The target is a response regulator receiver domain-containing protein from Friedmanniella.

Target sequence: MIRVLVADDHPFVRAGVAELLKSAEGVELVGQCADGAEVVQVADALEPDVIVMDVDTPVQSGFEATRQLMSRHPDLRVIILSVSVVTGGGPAMAARAGAVGYILKGQPAHLLEAVRAVAAGGTAWPPTFTPPTNEAEPGR

Starting nanobody, numbered sequentially along the chain: QVQLQESGGGLVQAGGSLRLSCAVSGITVSTAQMYWYRQAPGKQRELVAIIETSGRTAYADSAKGRFTISRDNTKNTVYLQMDNLKPEDTAVYYCNAQDIADFYWGQGTQVTVSS

Computed backbone of the complex, before any changes:
Amino acid sequence: MIRVLVADDHPFVRAGVAELLKSAEGVELVGQCADGAEVVQVADALEPDVIVMDVDTPVQSGFEATRQLMSRHPDLRVIILSVSVVTGGGPAMAARAGAVGYILKGQPAHLLEAVRAVAAGGTAWPPTFTPPTNEAEPGR
Amino acid sequence: QVQLQESGGGLVQAGGSLRLSCAVSGITVSTAQMYWYRQAPGKQRELVAIIETSGRTAYADSAKGRFTISRDNTKNTVYLQMDNLKPEDTAVYYCNAQDIADFYWGQGTQVTVSS
Repeated sequence: MIRVLVADDHPFVRAGVAELLKSAEGVELVGQCADGAEVVQVADALEPDVIVMDVDTPVQSGFEATRQLMSRHPDLRVIILSVSVVTGGGPAMAARAGAVGYILKGQPAHLLEAVRAVAAGGTAWPPTFTPPTNEAEPGR
Repeated sequence: QVQLQESGGGLVQAGGSLRLSCAVSGITVSTAQMYWYRQAPGKQRELVAIIETSGRTAYADSAKGRFTISRDNTKNTVYLQMDNLKPEDTAVYYCNAQDIADFYWGQGTQVTVSS
């Protein structure tokens, strides 16, 4: 059972994500947050497997919240939700914060696939983004 | 219409106990994530306890071992049992229900712990 926490202040996005996860086998929505400041406290208590994090949460950004979460829980898997990947800065900032995925809000059907992939130890990046790896690139 | 009504707060001496209740209408407590938060004057609101839809409970470090969250599905009510109270537990305590799309808050109940 993959335990998922969702952090997004947008009710439409939360409702869409929650409905998707509620119908999925092997996945459980264990909590929701609207505020980036609260997500750290809630994650500490719930110990989710995966956090789906909106980049634009109130009080602090989803990138900053991710950075704090990773400093406390290095094994936590964070997927950033965003409205656009047109600029390469968004996925790069997510990776630097310690996230393992970056998904568009307008494509919630891809989110379930991403949750399963990152829970299994993989990543969920846009096709146009190449994240850093643990192993040094051999000439690449 | 969703409504949450906290009760059970009051003045208590350090080392004492209180039980807070959150009576819920408009949604079913077993299908929502239910939370207790608290806010002391001049401080940010902080998490106290969670009961997940599965019935699994979780606690902030400040509450572990002293507080117990529970629910009674037949009364549609969530409880916070607070034991061994300390002056630093003085705060307004809020019940929070998180349904699939919405967050709902009660009005709060004051807990004051005298030394």

All structures and binding effects described here came from computation rather than measurement.

## Variant 1: positions 56 and 99

The binder received R56->H in CDR2 and D99->S in CDR3. R56 had rested against target R3 despite their like charges, and D99 had made a backbone hydrogen bond with target Q32. Modeling suggested that the binder lost affinity, so the starting design remained the template. No reliable pose emerged, leaving it unclear which replacement mattered.

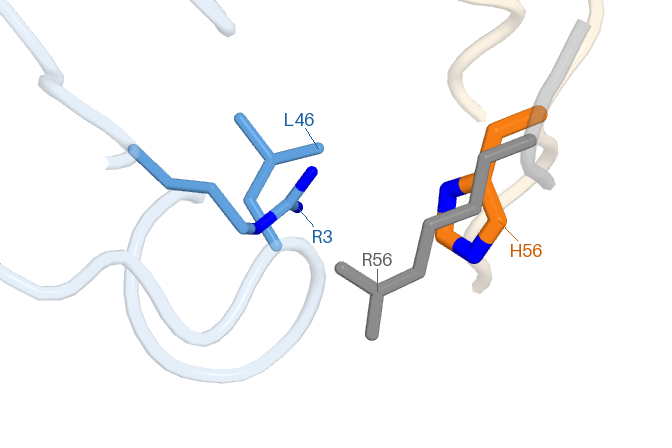
R56->H near target R3 and L46, with old side chains gray, new ones orange and target residues blue. Throughout, dashed lines are the polar contacts of just the one model drawn; some don't hold up in repeat predictions, and the text doesn't count them.

## Variant 2: positions 28, 98 and 100

Next came T28->S in CDR1 with Q98->N and I100->V in CDR3. T28 had no stable contact, Q98 lay against target Q32 and hydrogen-bonded to its backbone, and I100 touched target A18, E19 and K22. Predicted binding improved, and this became the template.

N98 kept the hydrogen bond, V100 still met A18 and K22, and S28 stayed clear. Binder Q33 gained a hydrogen bond to target Q32, and binder R45 a backbone one with target Q41. Shorter CDR3 side chains may have let the binder settle better, though no replacement was isolated.

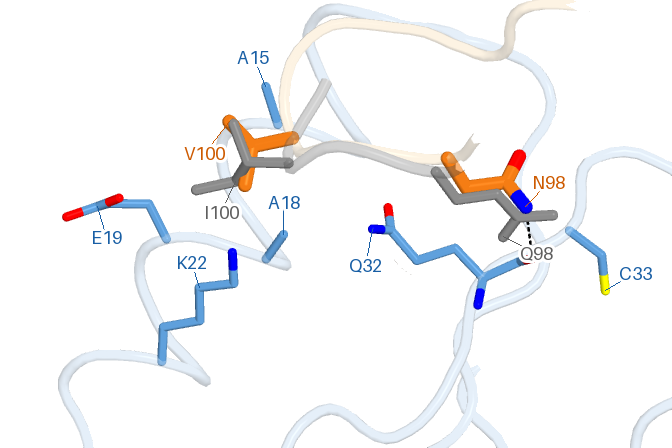
I100->V and Q98->N beside target A18, E19, K22 and Q32.

## Variant 3: positions 56 and 102

R56->S removed the positive charge near target R3, while D102->N neutralized a CDR3 residue salt-bridged to target R14. Predicted engagement fell far below the template's, and both were discarded. The pose was uncertain, but losing the salt bridge may have outweighed any relief from repulsion.

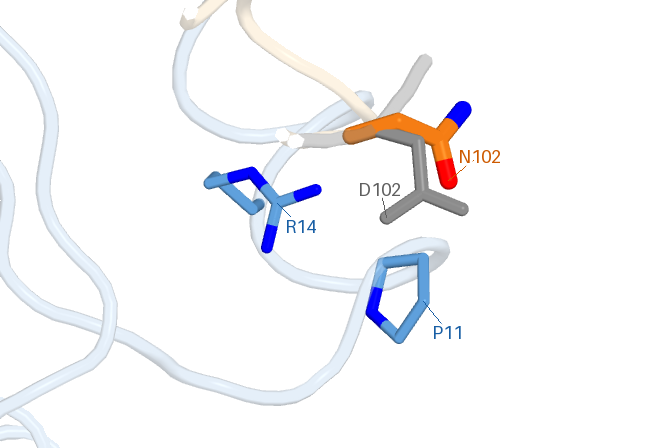
D102->N near target P11 and R14, overlaid on the template's pose.

## Variant 4: positions 50 and 59

I50->M and Y59->Q altered CDR2, where I50 leaned on target L46 and Y59 grazed target A45. Modeling suggested a large loss of affinity, with no dependable pose, and the template stood. Flexible methionine may suit this hydrophobic helix surface less well than branched isoleucine, although Q59 could also be responsible.

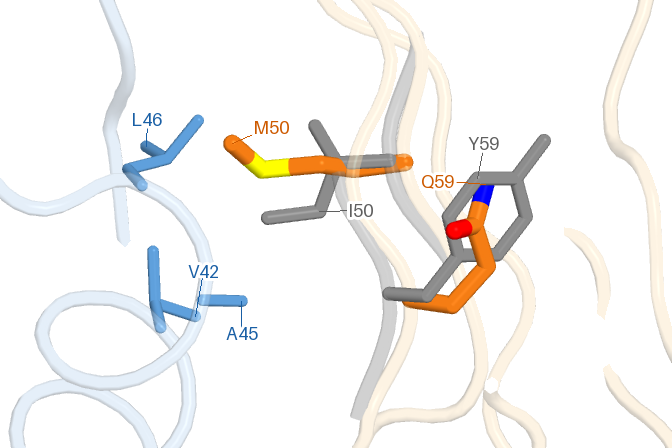
I50->M and Y59->Q by target V42, A45 and L46, overlaid on the template's pose.

## Variant 5: positions 99, 102 and 103

This variant combined D99->W, D102->E and F103->H in CDR3. D99 had brushed target R14 and Q32, D102 paired with R14, and F103 covered target R14, Q32, C33 and A34. Binding was predicted to weaken sharply, and none was kept. The binder could not be placed reliably; tryptophan's bulk, a longer acid and histidine's polarity were all possible causes.

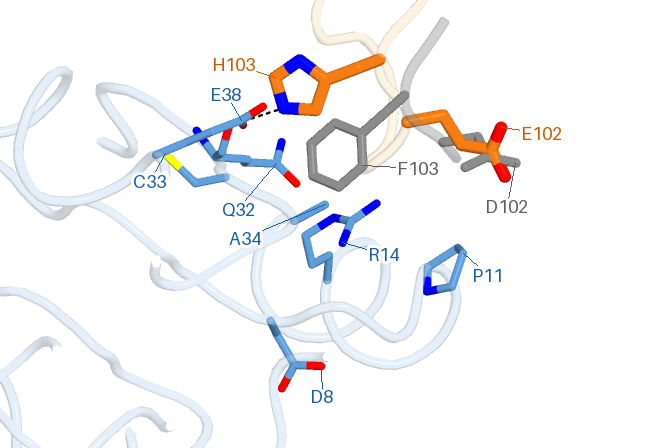
F103->H and D102->E near target R14, Q32, C33 and A34.

## Variant 6: positions 59, 98 and 99

Y59->T and D99->R changed residues in only glancing contact with the target, while N98->S changed one hydrogen-bonded to the backbone of target Q32. Computed engagement was greatly reduced, so the template stayed. With no trustworthy pose, explanations are tentative: serine may be too short for that bond, and arginine could be repelled by target R14.

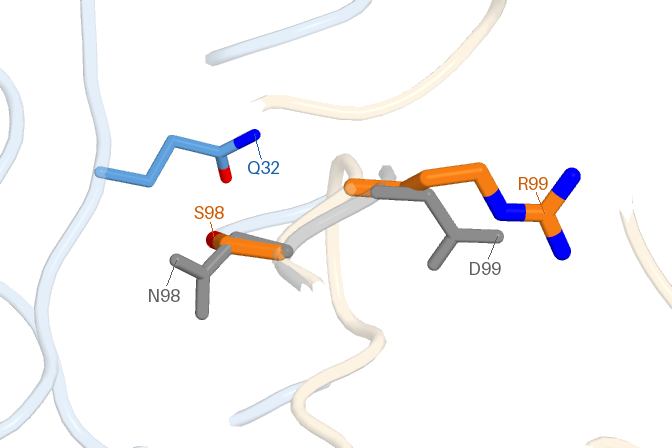
N98->S and D99->R beside target Q32, overlaid on the template's pose.

## Variant 7: positions 31 and 50

T31->S in CDR1 and I50->V each removed a methyl group, from residues skimming target K22 and resting on target L46, respectively. Modeling suggested that the binder lost much affinity and had no well-defined pose, and the pair was dropped. Together with the methionine variant, this hinted that L46 favors isoleucine's particular shape, though both tests included a second replacement.

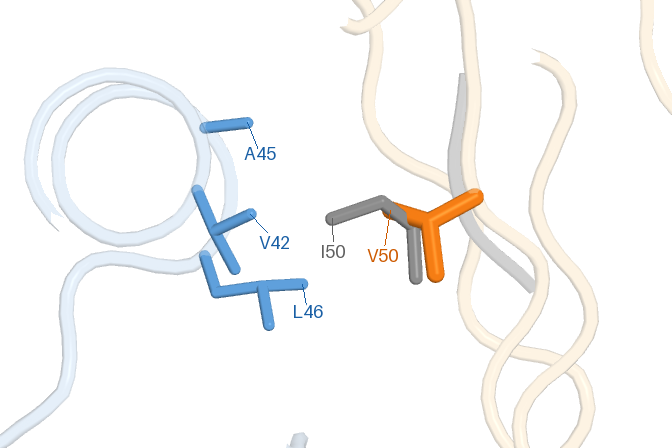
I50->V facing target V42, A45 and L46.

## Variant 8: positions 57 and 103

T57->L changed a CDR2 residue with no persistent contact, and F103->I changed the ring lying over target R14, Q32, C33 and A34. Predicted binding improved, and both entered the template.

I103 touched the same residues, suggesting that this patch accepts a nonpolar side chain without needing a ring. L57 stayed off the target. Binder Q33 switched its hydrogen bond from target Q32 to the backbone of target L29, while binder R56 and V100 regained contact with target R3 and E19, respectively. Either replacement could have contributed.

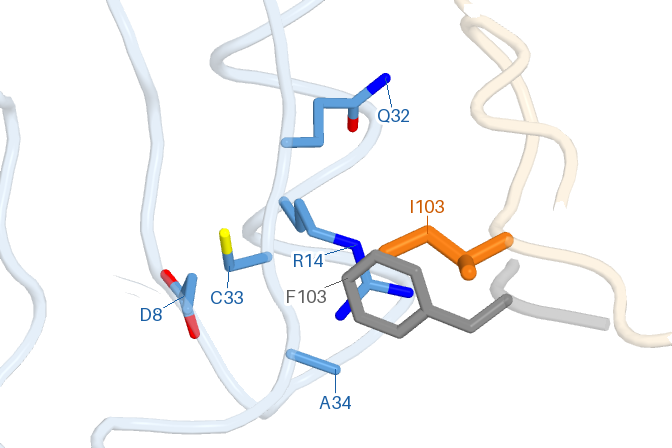
F103->I against target R14, Q32, C33 and A34.

## Variant 9: positions 35, 56 and 58

Y35->S in CDR1 accompanied R56->L and A58->W in CDR2. The old residues had touched target V42, target R3, and target A45 and L46, respectively. Predicted engagement dropped far below the template's, with no credible pose, and all were set aside. Tryptophan probably crowded the helix where alanine had fitted, though the other replacements may have added to the loss.

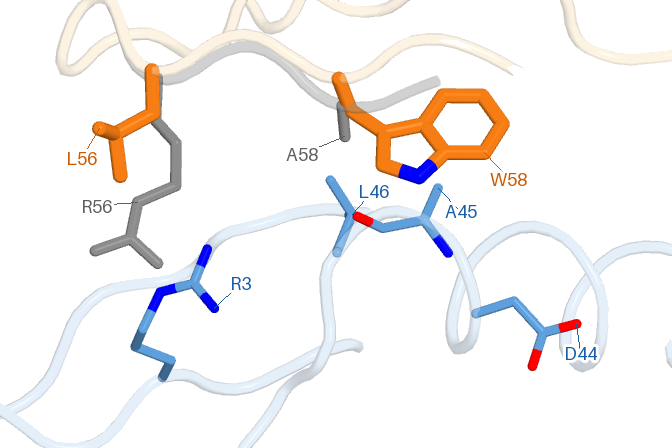
A58->W and R56->L near target R3, A45 and L46.

## Variant 10: positions 58, 99 and 101

The replacements were A58->S, D99->E and A101->L. A58 sat against target A45 and L46, D99 made a backbone hydrogen bond with target Q32, and A101 grazed target A15. Modeling suggested a steep loss of affinity, and the template was retained.

S58 hydrogen-bonded to the A45 backbone but left L46, while E99 and L101 behaved like their predecessors. Binder Q33 gained a bond to the backbone of target V30, and binder E52 lost contact with V30. The new polar bonds perhaps failed to repay the lost nonpolar contact.

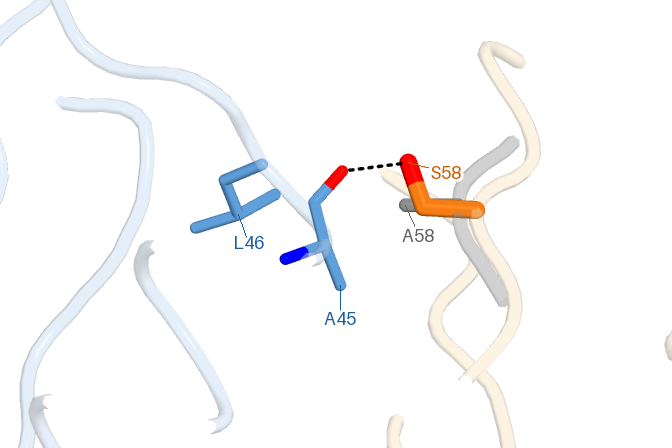
A58->S beside target A45 and L46.

## Variant 11: positions 54 and 100

S54->N changed a CDR2 residue just reaching target E28, and V100->G removed a side chain lying against target E19 and K22. Binding was predicted to weaken greatly, and neither was carried forward.

N54 hydrogen-bonded to E28, but G100 made only faint contacts. Binder N98 and D99 lost their hydrogen bonds with target Q32, and binder R56 came away from target R3. Glycine likely removed an anchor and loosened CDR3.

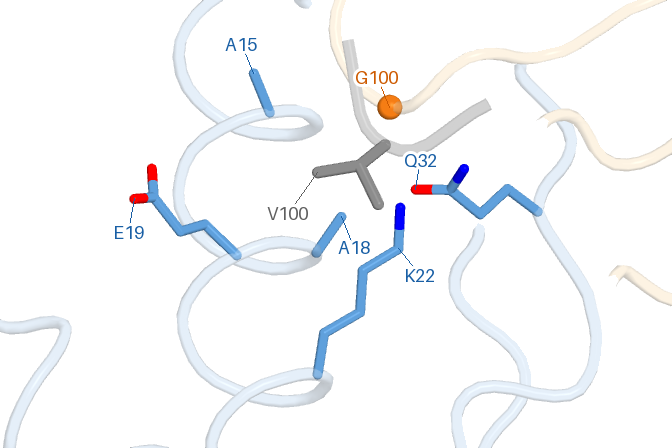
V100->G near target A18, E19, K22 and Q32.

## Variant 12: positions 52 and 54

E52->Y and S54->R both lay in CDR2, near target E28. E52 had formed a salt bridge with target R3 and touched target V30 and L46, whereas S54 had little contact. Computed engagement was far lower, without a reliable pose, and the template stood. Losing the salt bridge while adding positive charge near R3 probably cost more than escaping repulsion from E28 saved.

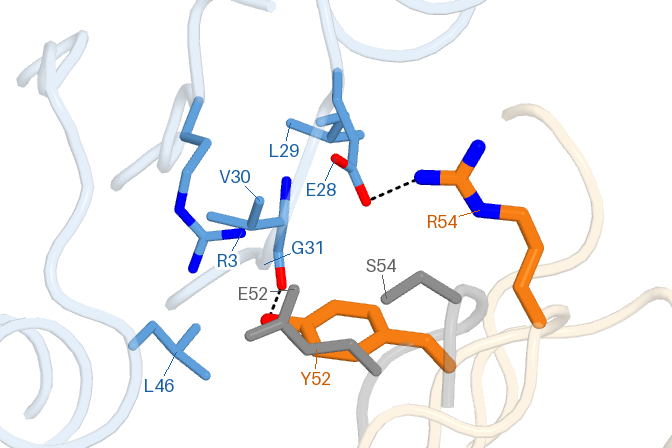
E52->Y and S54->R around target R3, E28, V30 and L46.

## Variant 13: positions 32 and 33

In CDR1, A32->Y was paired with Q33->I. Binder A32 had no lasting contact, while Q33 lay over target V30 and G31 and hydrogen-bonded to the backbone of target L29. Modeling suggested a large gain in affinity, making this the template.

I33 kept the V30 and G31 contacts, and Y32 remained off the target. Binder D99 gained a salt bridge with target K22, and binder N98 bonded to target Q32 itself instead of its backbone. Binder Y35 and Y37 lost contact with target V42 and E38, respectively. Isoleucine plausibly suited the nonpolar patch better, although Y32 may have helped by reshaping the loops.

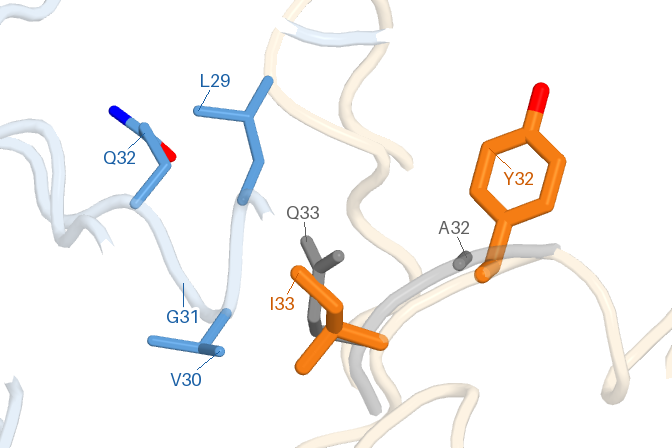
Q33->I and A32->Y near target L29, V30, G31 and Q32.

## Variant 14: positions 100 and 102

V100->P was combined with D102->N. In this template, V100 nestled among target V6, A18, L29 and Q32 and made a backbone hydrogen bond with target R14, while D102 had no stable contact. Predicted binding weakened sharply, and both were discarded.

P100 still touched A18 and formed a backbone bond with target A15, but lost the other contacts. N102 remained unengaged. The salt bridge from binder D99 to target K22 disappeared, as did binder A101's backbone bond with R14. Proline's rigid ring probably distorted the loop.

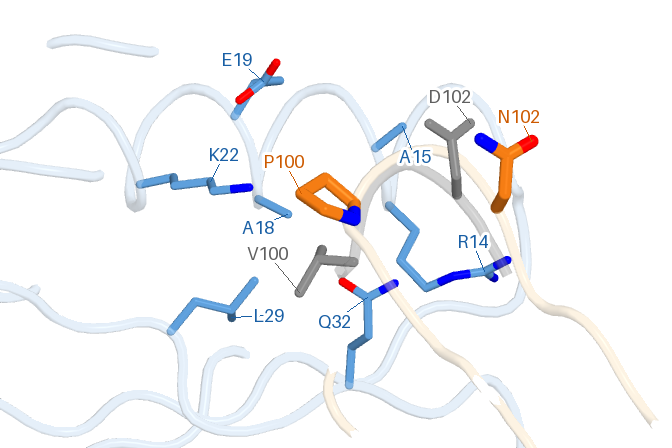
V100->P and D102->N near target R14, A15, A18, K22 and L29.

## Variant 15: positions 33, 100 and 103

I33->E put a charge against target V30 and G31. V100->I and I103->F restored the starting side chains at residues touching the target's V6/A18/L29 pocket and R14, respectively. Predicted engagement fell far below the template's, and none was kept. The pose was uncertain, but an acid on a nonpolar patch and renewed bulk in CDR3 were both plausible causes.

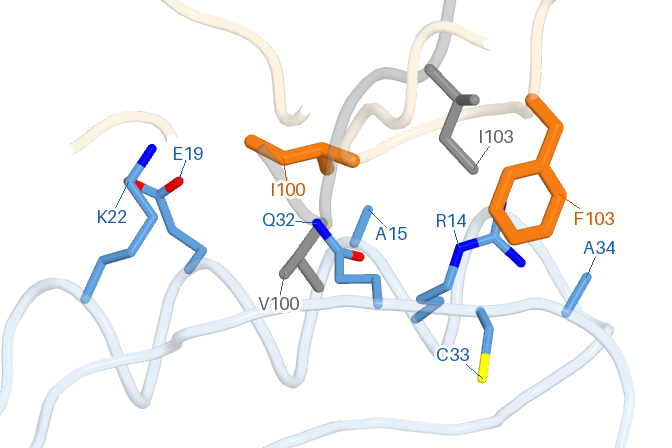
V100->I and I103->F near target R14, A15, K22 and Q32.

## The resulting design

Variant 13 was the best overall, with a confidently modeled interface and far better predicted binding than the start. It carried T28->S, A32->Y, Q33->I, T57->L, Q98->N, I100->V and F103->I.

Final sequence: QVQLQESGGGLVQAGGSLRLSCAVSGISVSTYIMYWYRQAPGKQRELVAIIETSGRLAYADSAKGRFTISRDNTKNTVYLQMDNLKPEDTAVYYCNANDVADIYWGQGTQVTVSS

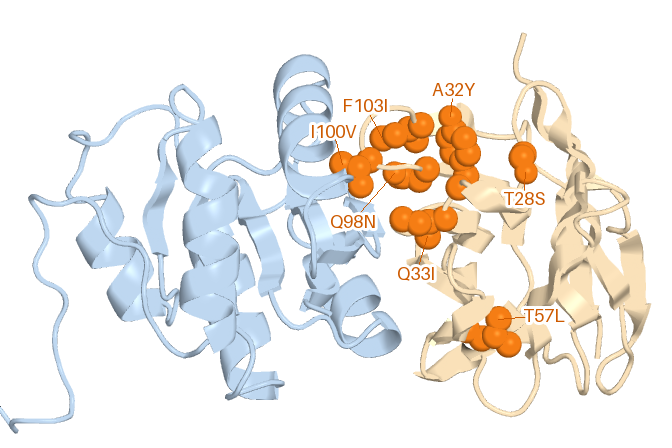
The final complex, target pale blue and binder pale orange, with side chains that differ from the start as orange spheres.

## What the target wants

The predictions favored compact, nonpolar binder side chains: I33 over target V30 and G31, I50 and A58 against the helix bearing L46, V100 among V6, A18 and L29, and I103 on R14. Around these, binder E52, D99 and R45 formed salt bridges with target R3, K22 and E38, respectively. Binder N98 and Y35 hydrogen-bonded to target Q32, and framework L47 rested on target Q41 and V42.

The predictions disfavored bulk or polarity at binder position 58, glycine or proline at 100, a charge at 33, and the tested departures from I50, E52, R56 and D99. R56 appeared worth keeping despite its like-charged neighbor, perhaps because it lay along target R3 and bonded to the L46 backbone. Since replacements always came in groups, each of these preferences remains an inference.